# Tuning a nanobody against a xylose isomerase domain-containing protein

The target is a xylose isomerase domain-containing protein from Enterobacteriaceae.

Target sequence: MVVTAAYGAEQVRQAGGQRAMLPVIAGAGADGVEIRRELFSSEELLALPALGESIELLGLLACYSAPAALFMPDGTLNPDLTRYLSEASTLNALWLKVSLGHFRDAQPLDALRSLLNASGMALVVENDQTDCGQLAPMQRFQAACREMALPSR

Starting nanobody, numbered sequentially rather than by an antibody scheme: QVQLVESGGGSVQAGGSLRLSCAASGYTDIIYATAWFRQAPGKGDERVAVIRIINGKANYADSVKGRFTISQDNAKNTVYLQMNSLKPEDTALYYCASLFLTEGGEFSYNWGQGTQVTVSS

Co-folded model of the target and the binder:
């Protein structure tokens, strides 16, 4: 059983978008789908409610990824985070996945907690393969999240 | 490791109701969703309901929509499946599964052992 399916940009382009991939994913017996923000056309971004309905109709779970860092180079929260969380909610996603980015300290975590609580969305923070994903910052972020009881990995 | 224990199965006549429970223990990581699956004799597994733990939103298979309700009691770490207007085709082994992320970043299910539901005509 395939729990989550994600497809590359070329496969998505050949199918005509991520919505068009959904019957293939469901027909292969996948339990869920990873929707990747970087693979949307402008039209698809305007039609997220319809995409969310299609996912539900096919009986799939969703998760949502954005090609974005959680923390900007100056250490502040990504200003687009509210938008990404809203998009994830529209898709009924299990989580929003982003990269860590430039985590410096726990100061912005109260604001992050407020955004996650308001959206009802879990956050998954991925170690990227660049300098931002270095082990020490990720370990400090995880410790700060545990002290604040944030739903993050 | 999370351990899942189902209860509430049994025999009932068509039109009846049952309430299944899925109790989780040993929890140490975030559970993102809990689902109920069923396996009827000679058939593959069907996910009949799923609830997203953090916000309580649920989805249902078309075969049970309007008859089954999934719910949660987070204080007890328990997820329920209320099954109303039961039909003989609902006869199956029902089992719950909780969704978590592995250390490798892949999501996976932790499975219960199941509870039998039998609906007679």

Every structure and outcome here is a computational prediction, and none has been confirmed by experiment.

## 1. Alanine in place of Leu101

The binder's Leu101, in CDR3, rests against target Trp95, Val124 and Arg153. In the model, does alanine here tighten or loosen the complex?

It tightens the modelled complex, and this mutant becomes the incumbent, the design that subsequent mutants are built on and compared with. Ala101 still touches Trp95, and its backbone hydrogen-bonds to Arg153. The binder's Gly104 and Phe107 gain contacts, while CDR2 loses some. A smaller side chain may let CDR3 settle closer.

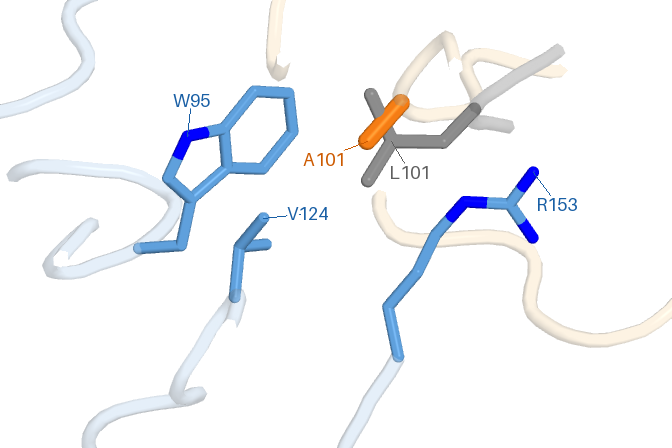
Alanine (orange) in place of binder Leu101 (gray), with target Trp95, Val124 and Arg153 (blue). These views use one predicted model apiece and draw its polar contacts as dashes; only those that persist from model to model count as bonds in the text.

## 2. Phenylalanine in place of Asp29

Asp29, in CDR1, forms a salt bridge with target Arg153. Could phenylalanine cost the binder some of its predicted grip?

No, the modelled grip stays about as before, and the incumbent stands. Phe29 finds no lasting contact with the target, which suggests the bridge contributes little.

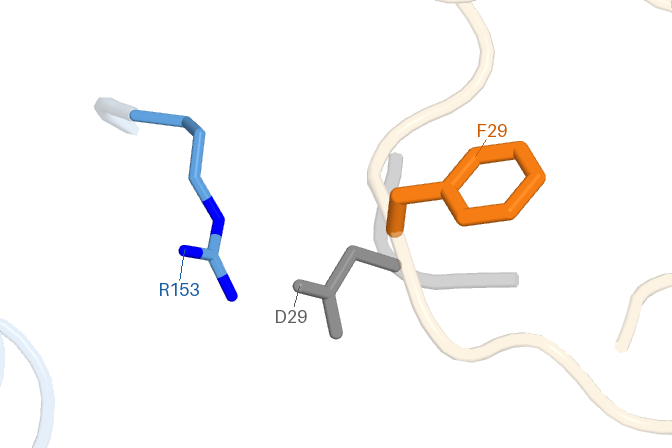
Phenylalanine in place of binder Asp29, with target Arg153.

## 3. Aspartate in place of Phe107

Phe107, in CDR3, lies against target Val3, Thr4, Gly32, Leu61, Ala62, Cys63, Leu94 and Trp95, with a backbone hydrogen bond to Thr4. Does aspartate sacrifice predicted binding strength?

Yes, computed strength is sacrificed, so phenylalanine stays. Asp107 hydrogen-bonds to Thr4 but otherwise reaches only Val3 and Trp95, and binder Gly104 loses its bond to target Lys97. A short, charged side chain probably suits this largely hydrophobic patch poorly.

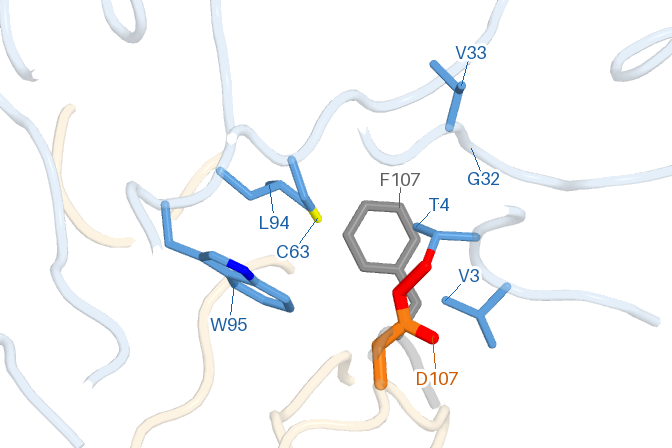
Aspartate in place of binder Phe107, with target residues including Val3, Thr4, Cys63 and Trp95.

## 4. Asparagine in place of Gly104

The backbone of Gly104, in CDR3, hydrogen-bonds to target Lys97. Should asparagine here go into the affinity-maturation round?

It is optional; predicted binding seems unaffected, and the incumbent keeps glycine. Asn104 makes the same backbone bond, so its side chain apparently adds little.

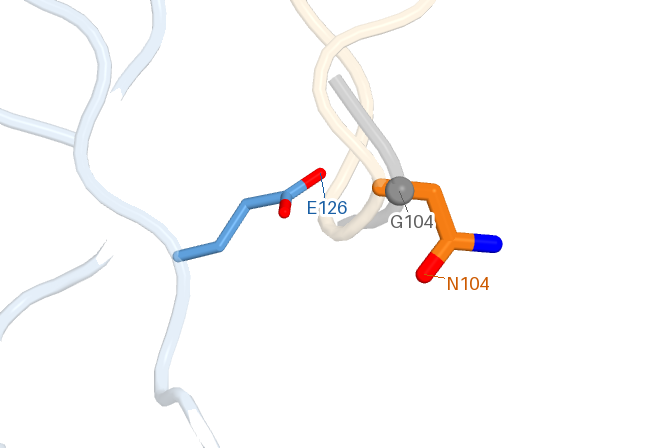
Asparagine in place of binder Gly104, with target Glu126.

## 5. Lysine in place of Tyr109

Tyr109, in CDR3, leans on target Val3 and Asp31. Does lysine cost us anything in modelled binding?

Yes, some predicted binding is lost, and tyrosine stays. Lys109 forms a salt bridge with Asp31 but leaves Val3. The binder's Arg47 loses its own bridge to Asp31, and its Leu99 parts from target Leu94 and Trp95. The new charge pair seems to displace an existing one while giving up packing.

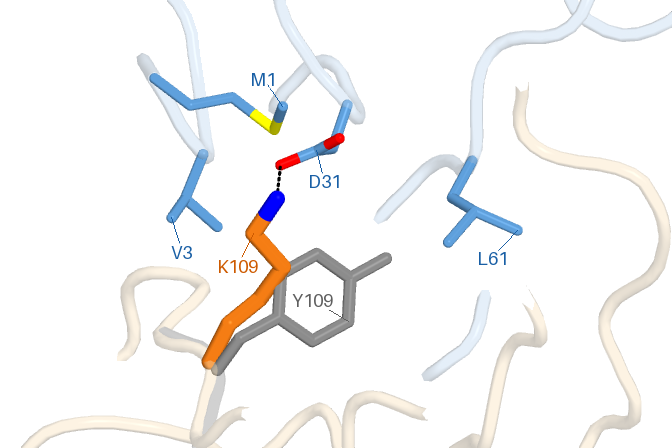
Lysine in place of binder Tyr109, with target Met1, Val3, Asp31 and Leu61.

## 6. Proline in place of Gly105

Gly105, in CDR3, only grazes target Glu34, Cys63, Trp95, Lys97 and Val124. Does proline tighten or loosen the computed complex?

It loosens the computed complex and is set aside. Pro105 brushes target Thr4, Glu34 and Lys97, while binder Phe107 loses target Ala62 and Cys63. Proline's rigid backbone may bend the loop away from its preferred fit.

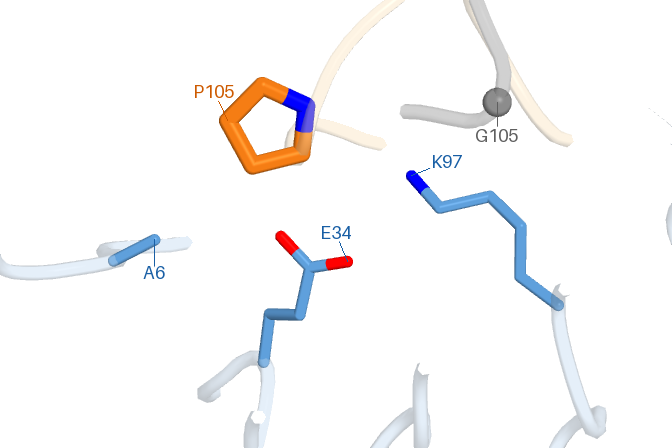
Proline in place of binder Gly105, with the old binder laid onto the new pose beside target Ala6, Glu34 and Lys97.

## 7. Lysine in place of Asn59

Asn59, in CDR2, just reaches target Glu56. Could lysine cost the binder some of its modelled grip?

No, the predicted grip is much the same, and the incumbent remains. Lys59 gains a salt bridge with Glu56 and a hydrogen bond to the backbone of target Leu60. These may only repay the cost of drawing charged groups out of water.

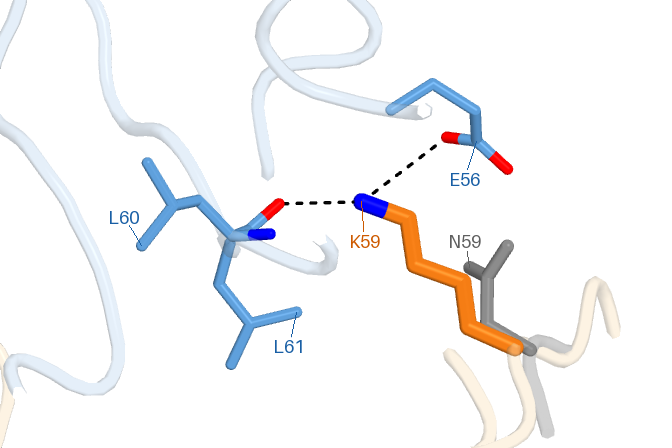
Lysine in place of binder Asn59, with target Glu56, Leu60 and Leu61.

## 8. Asparagine in place of Phe107

The binder's Phe107 still covers the hydrophobic patch around target Leu61, Cys63 and Trp95. Does uncharged asparagine sacrifice computed binding strength?

Yes, predicted strength falls, and the replacement is dropped. Like aspartate, Asn107 touches only target Val3, Thr4 and Trp95, and binder Gly104 loses its bond to target Lys97. Lost hydrophobic coverage therefore seems a better explanation for both mutants than charge alone.

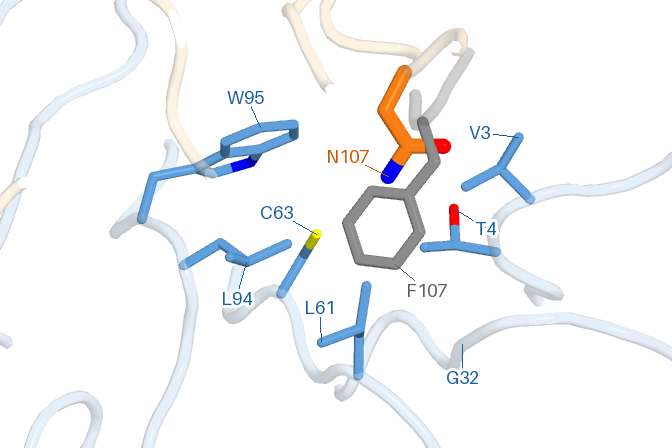
Asparagine in place of binder Phe107, with target residues including Val3, Thr4, Leu61 and Trp95.

## 9. Phenylalanine in place of Tyr109

The binder's Tyr109 contacts target Val3 and Asp31. Should phenylalanine, which lacks only the hydroxyl, go into the affinity-maturation round?

No; it seems to undermine predicted binding, so tyrosine remains. Phe109 leaves both partners for target Val2. Taken with the lysine mutant, this suggests that ring and hydroxyl work together, the hydroxyl perhaps holding the ring near Asp31.

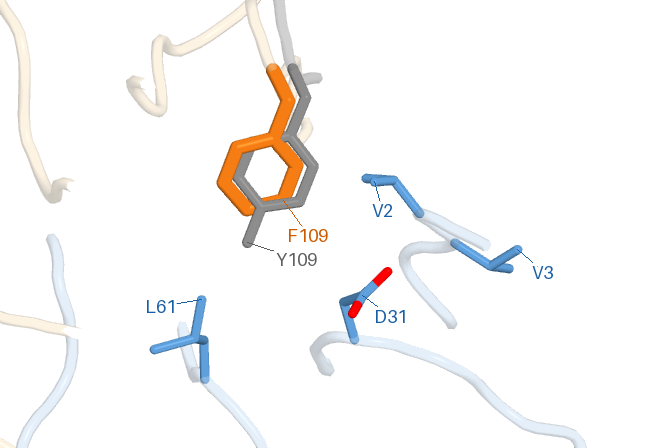
Phenylalanine in place of binder Tyr109, with target Val2, Val3, Asp31 and Leu61.

## 10. Methionine in place of Phe107

The binder's Phe107 stretches from target Val3 and Thr4 to Leu94 and Trp95. Does methionine cost us anything in predicted binding?

No, the model shows a gain, and this mutant becomes the incumbent. Met107 gives up target Val3, Thr4 and Gly32 but keeps Leu61, Ala62, Cys63, Leu94 and Trp95. The backbone of binder Gly105 gains a hydrogen bond to target Lys97. Unlike the polar replacements, methionine preserves hydrophobic coverage, and its flexibility may allow a better fit than a rigid ring.

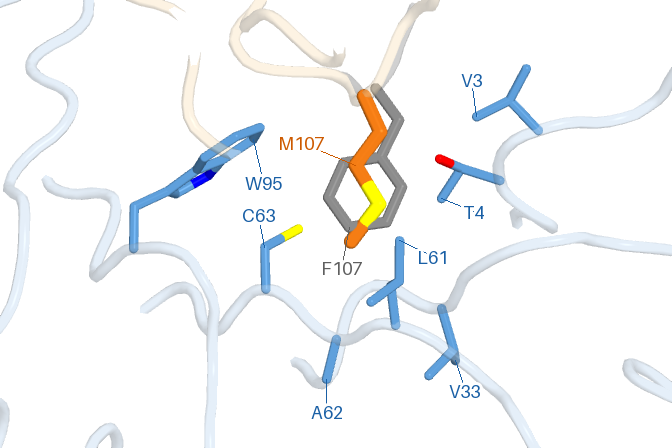
Methionine in place of binder Phe107, with target residues including Leu61, Ala62, Cys63 and Trp95.

## 11. Histidine in place of Lys57

Lys57, in CDR2, forms a salt bridge with target Glu56. In the model, does histidine tighten or loosen the complex?

Neither; the modelled complex is about as tight, and lysine stays. His57 hydrogen-bonds to Glu56, apparently an adequate substitute for the charge pair.

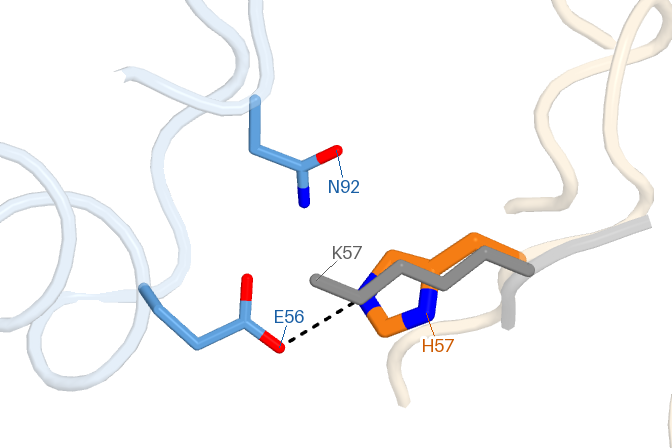
Histidine in place of binder Lys57, with target Glu56 and Asn92.

## 12. Leucine in place of Gly105

The binder's Gly105 now bonds to target Lys97 through its backbone. Could leucine cost some predicted grip?

No, the computed grip holds, and the incumbent is unchanged. Leu105 trades that bond for packing against target Lys97, Val124 and Glu126. Bulk seems tolerable, hinting that proline's difficulty, in the earlier incumbent, lies in its backbone.

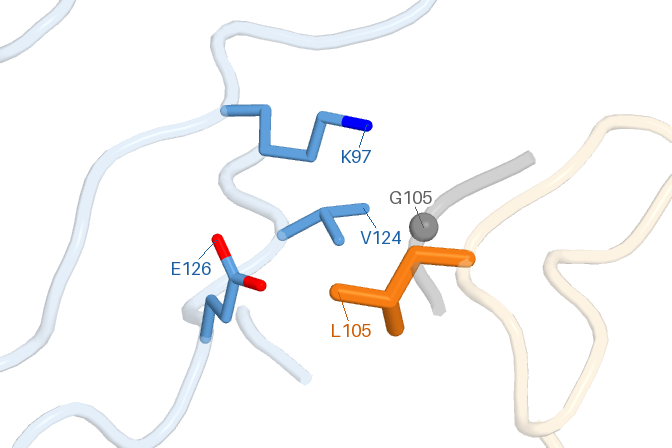
Leucine in place of binder Gly105, with target Lys97, Val124 and Glu126.

## 13. Asparagine in place of Arg52

Arg52, in CDR2, sits against target Leu94. Does asparagine sacrifice modelled binding strength?

No, predicted strength is preserved, though the incumbent keeps arginine. Asn52 also touches Leu94, so arginine's length and charge appear dispensable.

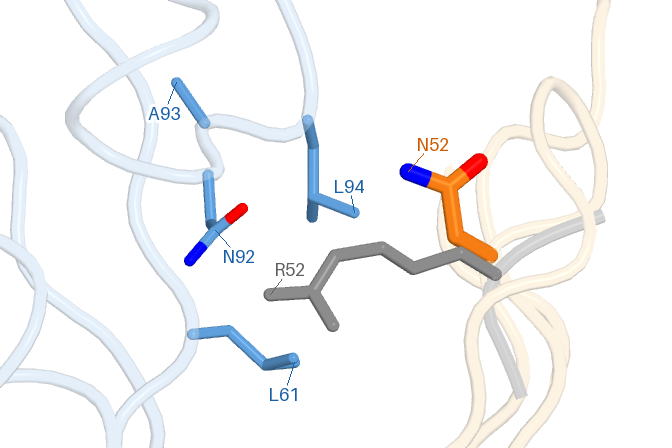
Asparagine in place of binder Arg52, with target Leu61, Asn92, Ala93 and Leu94.

## 14. Tyrosine in place of Phe100

Phe100, in CDR3, makes only glancing contact with target Trp95. Should tyrosine go into the affinity-maturation round?

It is optional; computed binding seems unaffected, and the incumbent stands. Tyr100 likewise skims Trp95, and its hydroxyl appears to find no target partner.

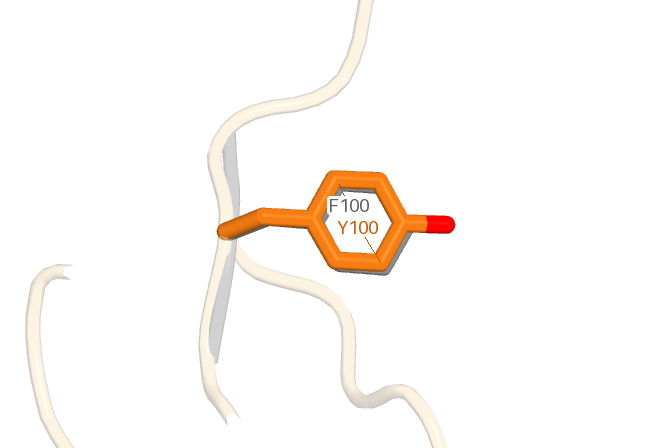
Tyrosine in place of binder Phe100, with no target residue close enough to draw.

## 15. Leucine in place of Phe100

The binder's Phe100 still hardly reaches target Trp95. Does leucine cost us anything in computed binding?

There is no apparent cost; predicted binding holds, and phenylalanine stays. Leu100 is just as peripheral, suggesting that the interface needs no ring here.

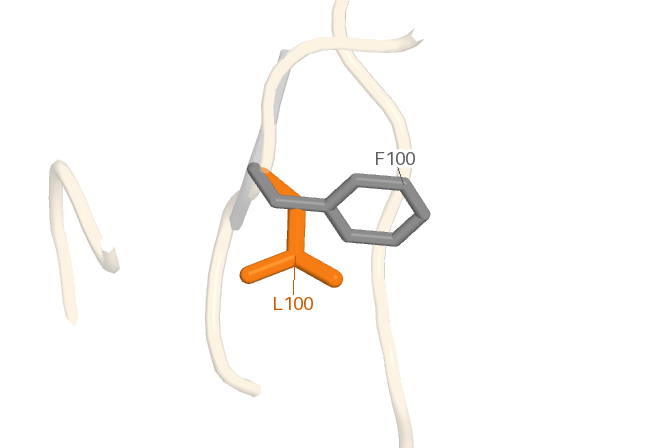
Leucine in place of binder Phe100, with no target residue near enough to show.

## What this target wants from a binder

The best design carries alanine in place of Leu101 and methionine in place of Phe107. It is predicted to bind far better than the starting nanobody, and its interface is modelled with confidence.

Final sequence: QVQLVESGGGSVQAGGSLRLSCAASGYTDIIYATAWFRQAPGKGDERVAVIRIINGKANYADSVKGRFTISQDNAKNTVYLQMNSLKPEDTALYYCASLFATEGGEMSYNWGQGTQVTVSS

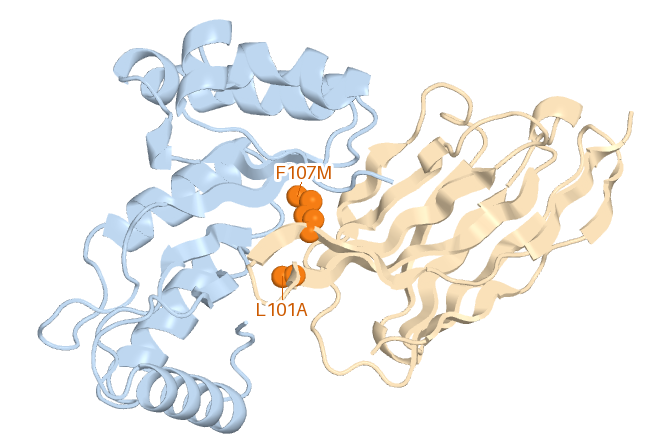
The final complex, with the target pale blue, the binder pale orange, and its Ala101 and Met107 side chains as orange spheres.

The predictions favor hydrophobic coverage of the target surface around Leu61, Cys63, Leu94 and Trp95. At binder position 107, methionine does this best among the residues tried, with binder Leu99 alongside and a small alanine preferred to leucine at 101. They also favor tyrosine at binder position 109, which in the final model hydrogen-bonds to target Asp31 beside a salt bridge from framework Arg47.

Binder positions 29, 52, 57, 59, 100 and 104 tolerate the replacements tried without a predicted gain, even when a salt bridge is added. The predictions argue against short polar side chains at 107, lysine or phenylalanine at 109, and proline at 105, where either glycine or leucine serves.